Side-chain swaps in a minibinder for a Pedobacter DUF4142 protein

The target is a DUF4142 domain-containing protein from Pedobacter, or possibly one domain of it. Its site combines a strand near the C-terminus with a neighbouring helical surface.

Target sequence: MSLQSIRIYVLMVAVLTATACKFQQNSPEEYFDQAALNTNDISRFGTYYFEGYQKYLKSTSGSGKVTSCEEYLKNSISRAENNLEKVKQLKQTTETRQMLEASIALHSYVLTSYKSEHLEIAKMIDMHEPEAQINQALTSLDNKPYNAFIDKYNKLWKLASKYAKDNKIEVEEMPF

Starting binder, 77 residues: YKIVSVAENDDGVTMKVYDEDGYEIYAGKKPLSDDDDNVYVFTLYVNDDDDGDYYRILIVTIDDDGDIKIEYEDVPV

The binder's first strand pairs, backbone to backbone, with the target from Lys168 to Met174. Other binder side chains gather around the target's Met174 and Phe176, or reach its helical residues Glu29, Asp33, Leu37 and Arg79. All structures and binding effects here are computed, not measured, and may be mistaken.

Each variant is built on the running best, initially the starting design. Swapped residues are always the binder's, and the residues they touch are the target's.

We begin with alanine in place of Ser5, a first-strand residue that grazes Leu37 and Ile169 through Val171. With this swap, the binder is predicted to bind more loosely, and no reliable pose emerges. The hydroxyl may matter, but such faint contacts do not explain the loss. Ser5 stays.

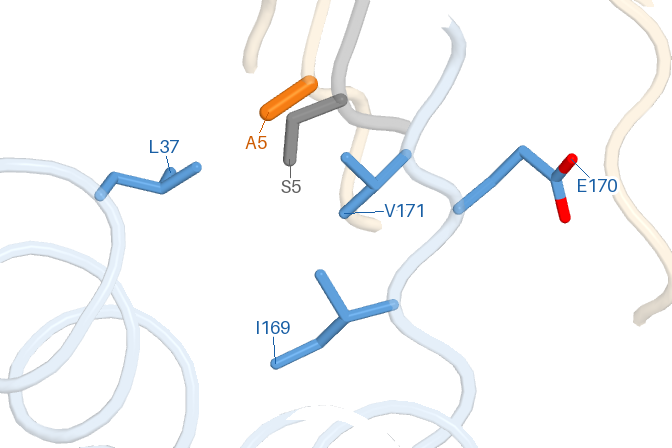
Alanine in place of Ser5 near the target's Leu37, Ile169, Glu170 and Val171, with the old side chain gray, the new one orange and target residues blue. Each close-up shows one of several predicted models, with close polar atoms joined by dashes; some don't hold up in repeat predictions, and the text doesn't count them.

Next come aspartate in place of Tyr1 and threonine in place of Ile3. The terminal tyrosine rests on Glu173, Met174 and Pro175, while the first-strand isoleucine brushes Leu37, Asn40 and Val171 through Glu173. Predicted binding is greatly weakened, with no dependable pose, and both are dropped. Each removes nonpolar surface, and aspartate may repel Glu173, but their effects cannot be separated.

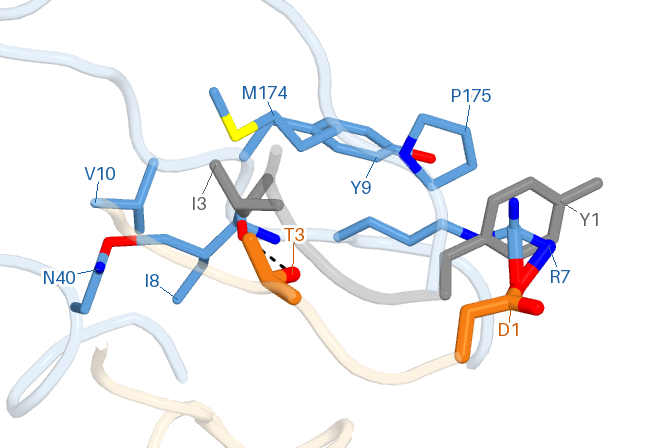
Aspartate at position 1 and threonine at 3, with target residues including Asn40, Met174 and Pro175.

Now take arginine in place of Tyr18, which lies against Leu37 from the second strand, and phenylalanine in place of Leu58, which lies against Met174 from the fifth. In the model, the pair appears to boost binding, and it becomes the running best. Both contacts survive, and Arg18 adds a hydrogen bond to Asn38. The binder's Lys16 also gains a salt bridge to Glu29, though its Val17 leaves Phe176. Arginine plausibly suits this acidic surface by offering a greasy stem and a positive tip, while an aromatic ring suits methionine. Either swap could be responsible.

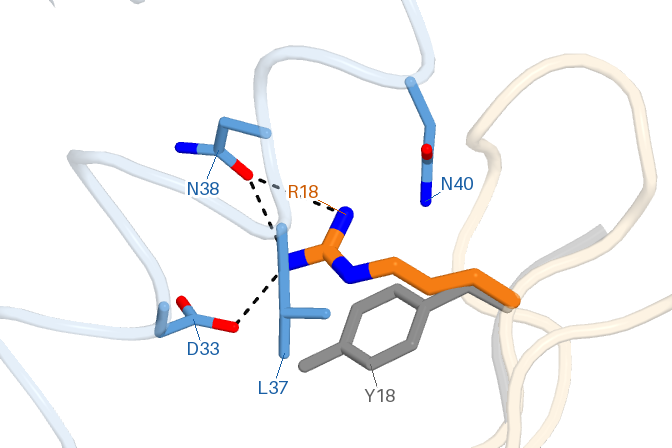
Arginine in place of Tyr18, with the target's Asp33, Leu37, Asn38 and Asn40.

Consider alanine in place of Gly22, a loop residue that only skims Asn40, Asp41 and Arg79. The variant is expected to bind far more loosely and has no convincing pose, so it is discarded. A methyl group offers these polar neighbours no hydrogen bond, and alanine may resist a backbone turn that glycine allows.

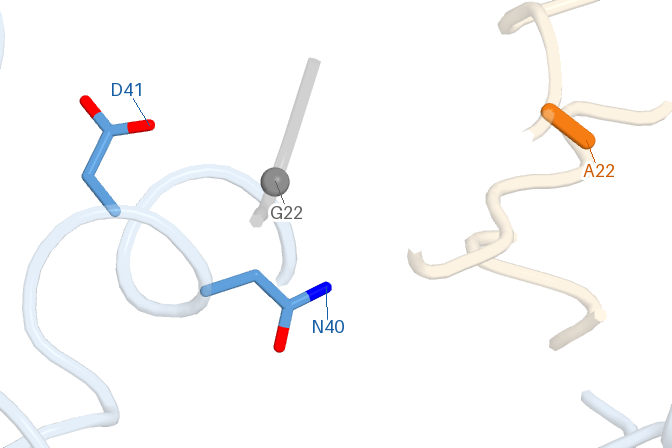
Alanine in place of Gly22, laid onto the earlier design's pose beside the target's Asn40 and Asp41.

The next variant has proline in place of Glu20, a loop residue in faint contact with Arg44 and Phe176, and alanine in place of Val46, which meets Phe176 from the fourth strand. The computed result is much weaker binding with no settled pose, and neither is kept. Proline could distort the loop, or the smaller alanine could leave Phe176 poorly supported.

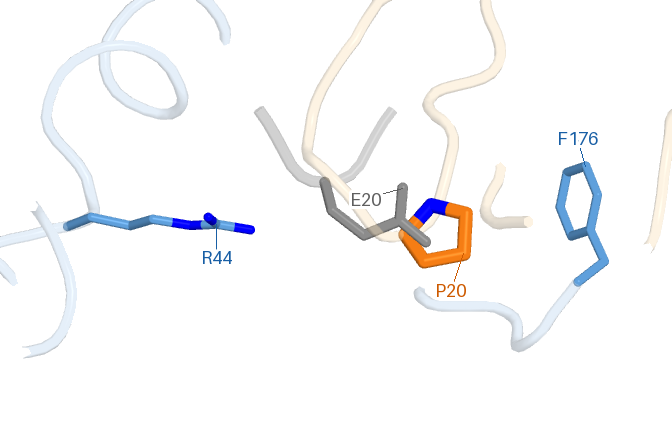
Proline in place of Glu20, laid onto the earlier design's pose with the target's Arg44 and Phe176.

We turn to aspartate in place of Glu8, whose first-strand backbone hydrogen-bonds to that of Lys168. The swap is predicted to strengthen binding and joins the running best. Asp8 keeps the backbone bond and also nestles against Lys168, while the binder's Phe58 now reaches Phe176. The shorter acid may fit more snugly beside the lysine, although no salt bridge appears.

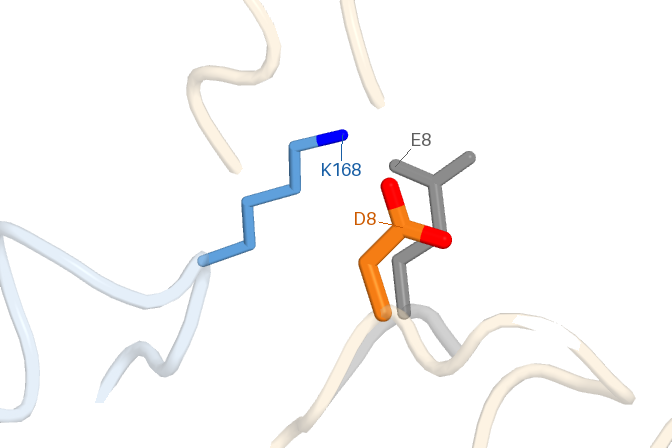
Aspartate in place of Glu8 beside the target's Lys168.

Now we try lysine in place of Tyr23 and glutamine in place of Arg56. The loop tyrosine lies against Arg79 and hydrogen-bonds to it; the fifth-strand arginine rests on Phe176 and bonds to the backbone of Pro175. The modelled binder holds the target more loosely, so both swaps are set aside. Lys23 finds no lasting partner, perhaps repelled by Arg79, and Gln56 keeps only the Phe176 contact. The binder's Tyr72 takes over the Pro175 bond, but its Leu44 and Val46 lose Phe176. Either disturbed patch could account for the decline.

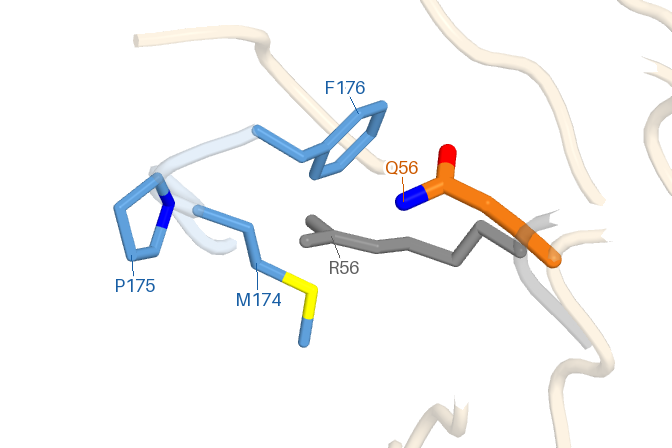
Glutamine in place of Arg56, with the target's Met174, Pro175 and Phe176.

Take arginine in place of Val6, which pairs with the backbone of Glu170 from the first strand. Predicted binding falls sharply, no trustworthy pose remains, and valine stays. A positive charge might seem apt near a glutamate, but the existing contact runs through the backbone. Valine's branched side chain favors strand geometry and probably helps keep that backbone in position.

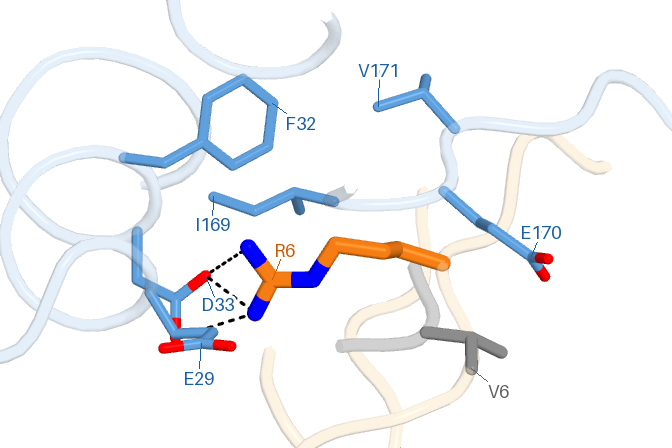
Arginine in place of Val6, with target residues including Glu29, Asp33, Ile169, Glu170 and Val171.

Next are tyrosine in place of Lys2 and asparagine in place of Gly22. The first-strand lysine pairs with the backbone of Met174 and leans on Phe176; the glycine skims Asn40, Asp41 and Arg79. By the calculation, these swaps appear to improve binding, and both enter the running best. Tyr2 preserves the pairing and the Phe176 contact. Asn22 settles against Asn40 and Asp41, hydrogen-bonding to Asp41 and the backbone of Leu37. The binder's Arg18 also bonds to that backbone, although its Asp21 loses a salt bridge to Arg44 and its Phe58 leaves Phe176.

Unlike alanine, asparagine supplies polar partners and readily adopts glycine-like turns, which may explain the contrast. Tyrosine's ring may contribute too, since neither swap is tested alone.

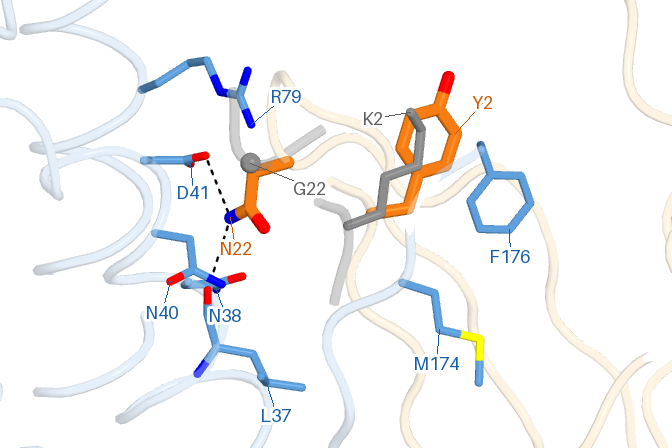
Tyrosine at position 2 and asparagine at 22, with target residues including Leu37, Asn40, Asp41, Met174 and Phe176.

Consider valine in place of Ala7, which touches Glu29 from the first strand, together with lysine in place of Arg18. The arginine by now forms a salt bridge with Asp33, lies on Leu37, and hydrogen-bonds to Asn38 and the Leu37 backbone. This variant is expected to bind far more loosely, lacks a credible pose and is abandoned. Lysine retains the charge but may not bridge so many partners, and valine may crowd Glu29.

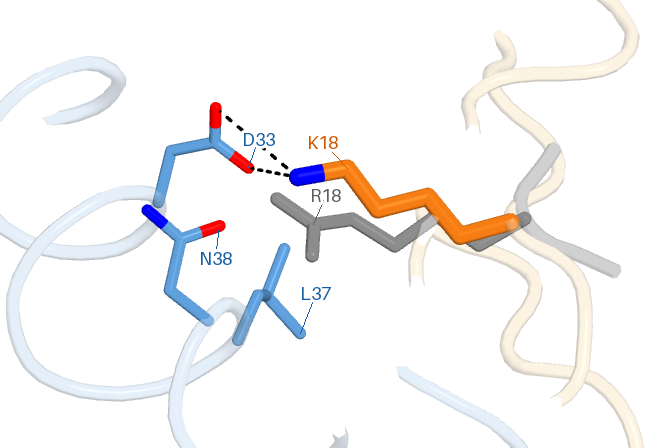
Lysine in place of Arg18, with the target's Asp33, Leu37 and Asn38.

Then come serine in place of Asn22, the loop's link to Leu37, Asn40 and Asp41, and arginine in place of Tyr72, which covers Met174 from the sixth strand. Computed binding is greatly weakened and the pose is uncertain, so the running best stands. Serine may be too short to reproduce the amide's bonds, or a charged side chain may be poor company for methionine.

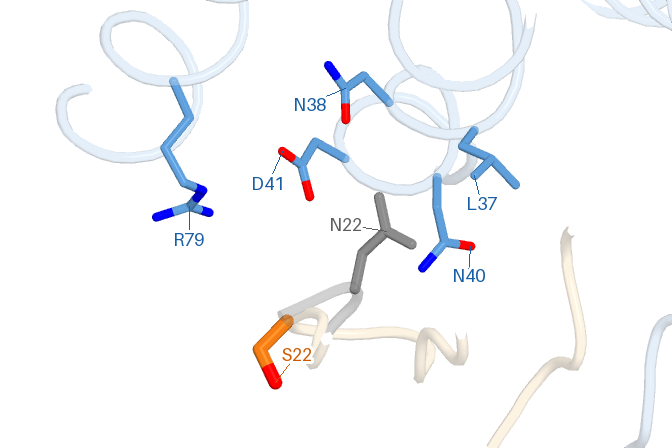
Serine in place of Asn22, with the target's Leu37, Asn38, Asn40, Asp41 and Arg79.

Now take arginine in place of Ser5, which grazes Leu37, Glu170 and Val171, and glutamine in place of Tyr23, the partner of Arg79. The pair appears to compromise predicted binding and is not kept. Arg5 forms a salt bridge with Asp33 and lies against Glu29, Phe32, Leu37, Ile169 and Val171, but Gln23 makes no stable contact. The binder also loses the bonds from its Lys16 to Glu29, its Arg18 to the Leu37 backbone and its Asp21 to Arg79. New contacts need not mean a better design: these losses may outweigh them.

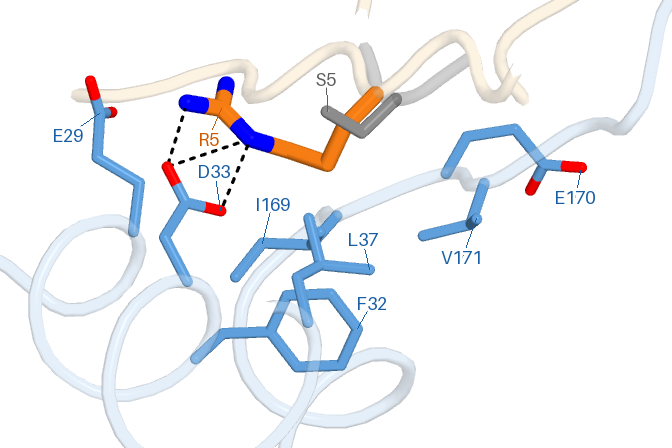
Arginine in place of Ser5, with target residues including Glu29, Phe32, Asp33, Leu37 and Val171.

Another variant has glycine in place of Ala7, beside Glu29, and phenylalanine in place of Tyr23, against Arg79. It is modelled as a looser binder and is passed over. Gly7 only brushes Glu29, and the binder's Thr14 and Lys16 lose their bonds to that glutamate. Phe23 still lies on Arg79 but has no hydroxyl to bond with it. Either loss could matter, and new contacts from the binder's Asn9 to Glu29 and Asn22 to Asn40 apparently do not compensate.

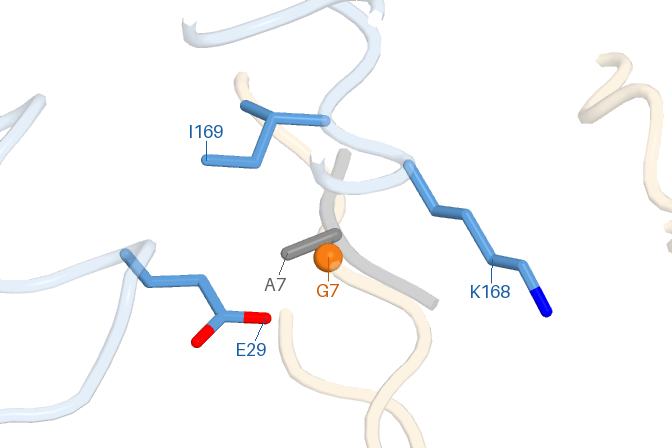
Glycine in place of Ala7, with the target's Glu29, Lys168 and Ile169.

Next we have valine in place of Ile3, with its light contacts around Leu37 and Val171, and tyrosine in place of Ile70, which spans Glu170, Glu172 and Met174 from the sixth strand. Predicted binding is much weaker, and both isoleucines stay. Val3 brushes the same neighbours as before, while Tyr70 gains a hydrogen bond to Glu172 and loses Glu170. These modest changes do not explain so large a drop.

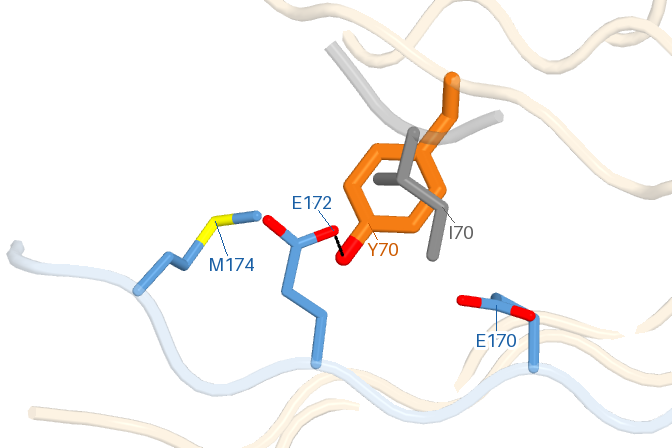
Tyrosine in place of Ile70, with the target's Glu170, Glu172 and Met174.

Consider glutamine alone in place of Ala7, the neighbour of Glu29. In the model it appears to compromise binding severely, so alanine remains. Gln7 touches Glu29 and Ile169, but the binder's Asn9 loses its hydrogen bond to Glu29. Together with the paired valine and glycine variants, this suggests a snug spot where a methyl group is about the size needed.

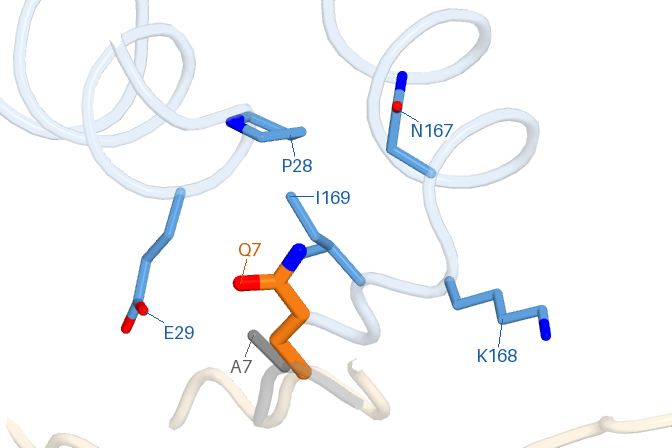
Glutamine in place of Ala7, with target residues including Pro28, Glu29, Lys168 and Ile169.

Take leucine in place of Glu20, which now has no lasting target contact, and phenylalanine in place of Tyr23, on Arg79. The binder is expected to hold the target far more loosely, with no reliable pose, and neither swap is adopted. Losing the tyrosine hydroxyl may contribute, as may a greasy residue in an acidic loop, but the contacts cannot settle the cause.

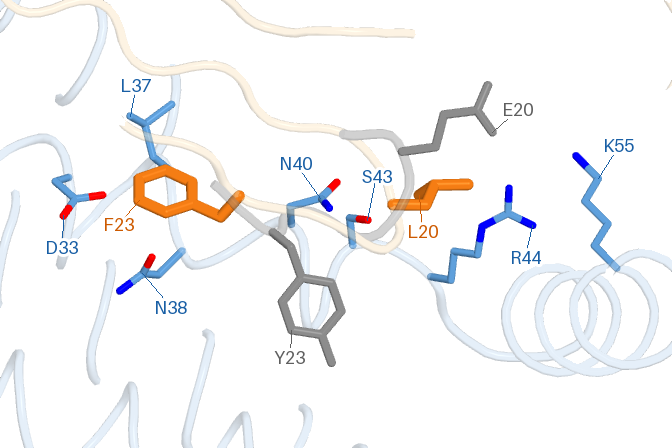
Leucine at position 20 and phenylalanine at 23, with target residues including Leu37, Asn40, Ser43 and Arg44.

The best design overall carries Tyr2, Asp8, Arg18, Asn22 and Phe58. It is predicted to bind far better than the starting design, and its interface is modelled with confidence.

Final sequence: YYIVSVADNDDGVTMKVRDEDNYEIYAGKKPLSDDDDNVYVFTLYVNDDDDGDYYRIFIVTIDDDGDIKIEYEDVPV

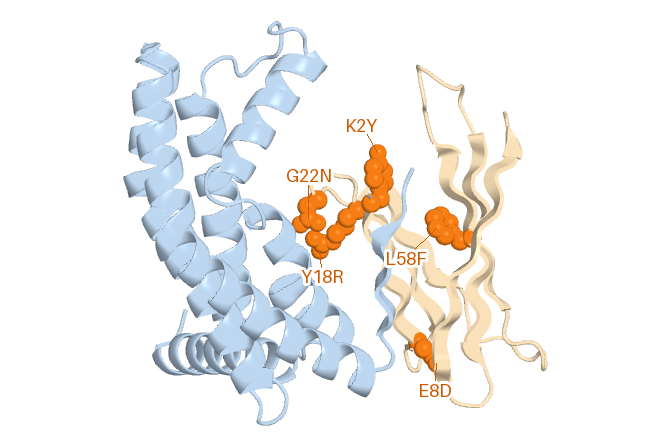
The final complex, with the target pale blue, the binder pale orange and side chains that differ from the start as orange spheres.

What does this target want? The predictions favor a binder strand that pairs through positions 2, 4, 6 and 8 with the target's Met174, Glu172, Glu170 and Lys168. Along it, they prefer serine at 5, valine at 6, alanine at 7 and aspartate at 8. Around the target's Met174 and Phe176, they favor nonpolar and aromatic cover from binder residues including Tyr1, Tyr2, Val46, Phe58, Ile70 and Tyr72, with Arg56 bonding to the target's Pro175 backbone.

On the helical surface, they favor polar side chains with the reach to meet their partners: the binder's Asn9, Thr14 and Lys16 for Glu29, its Arg18 for Asp33, Leu37 and Asn38, its Asn22 for Asp41, and its Tyr23 for Arg79. They discourage arginine at 6, glutamine at 7 and alanine at 22. Replacing Tyr23 or thinning the nonpolar cover also looks unfavorable, though that evidence comes only from paired swaps.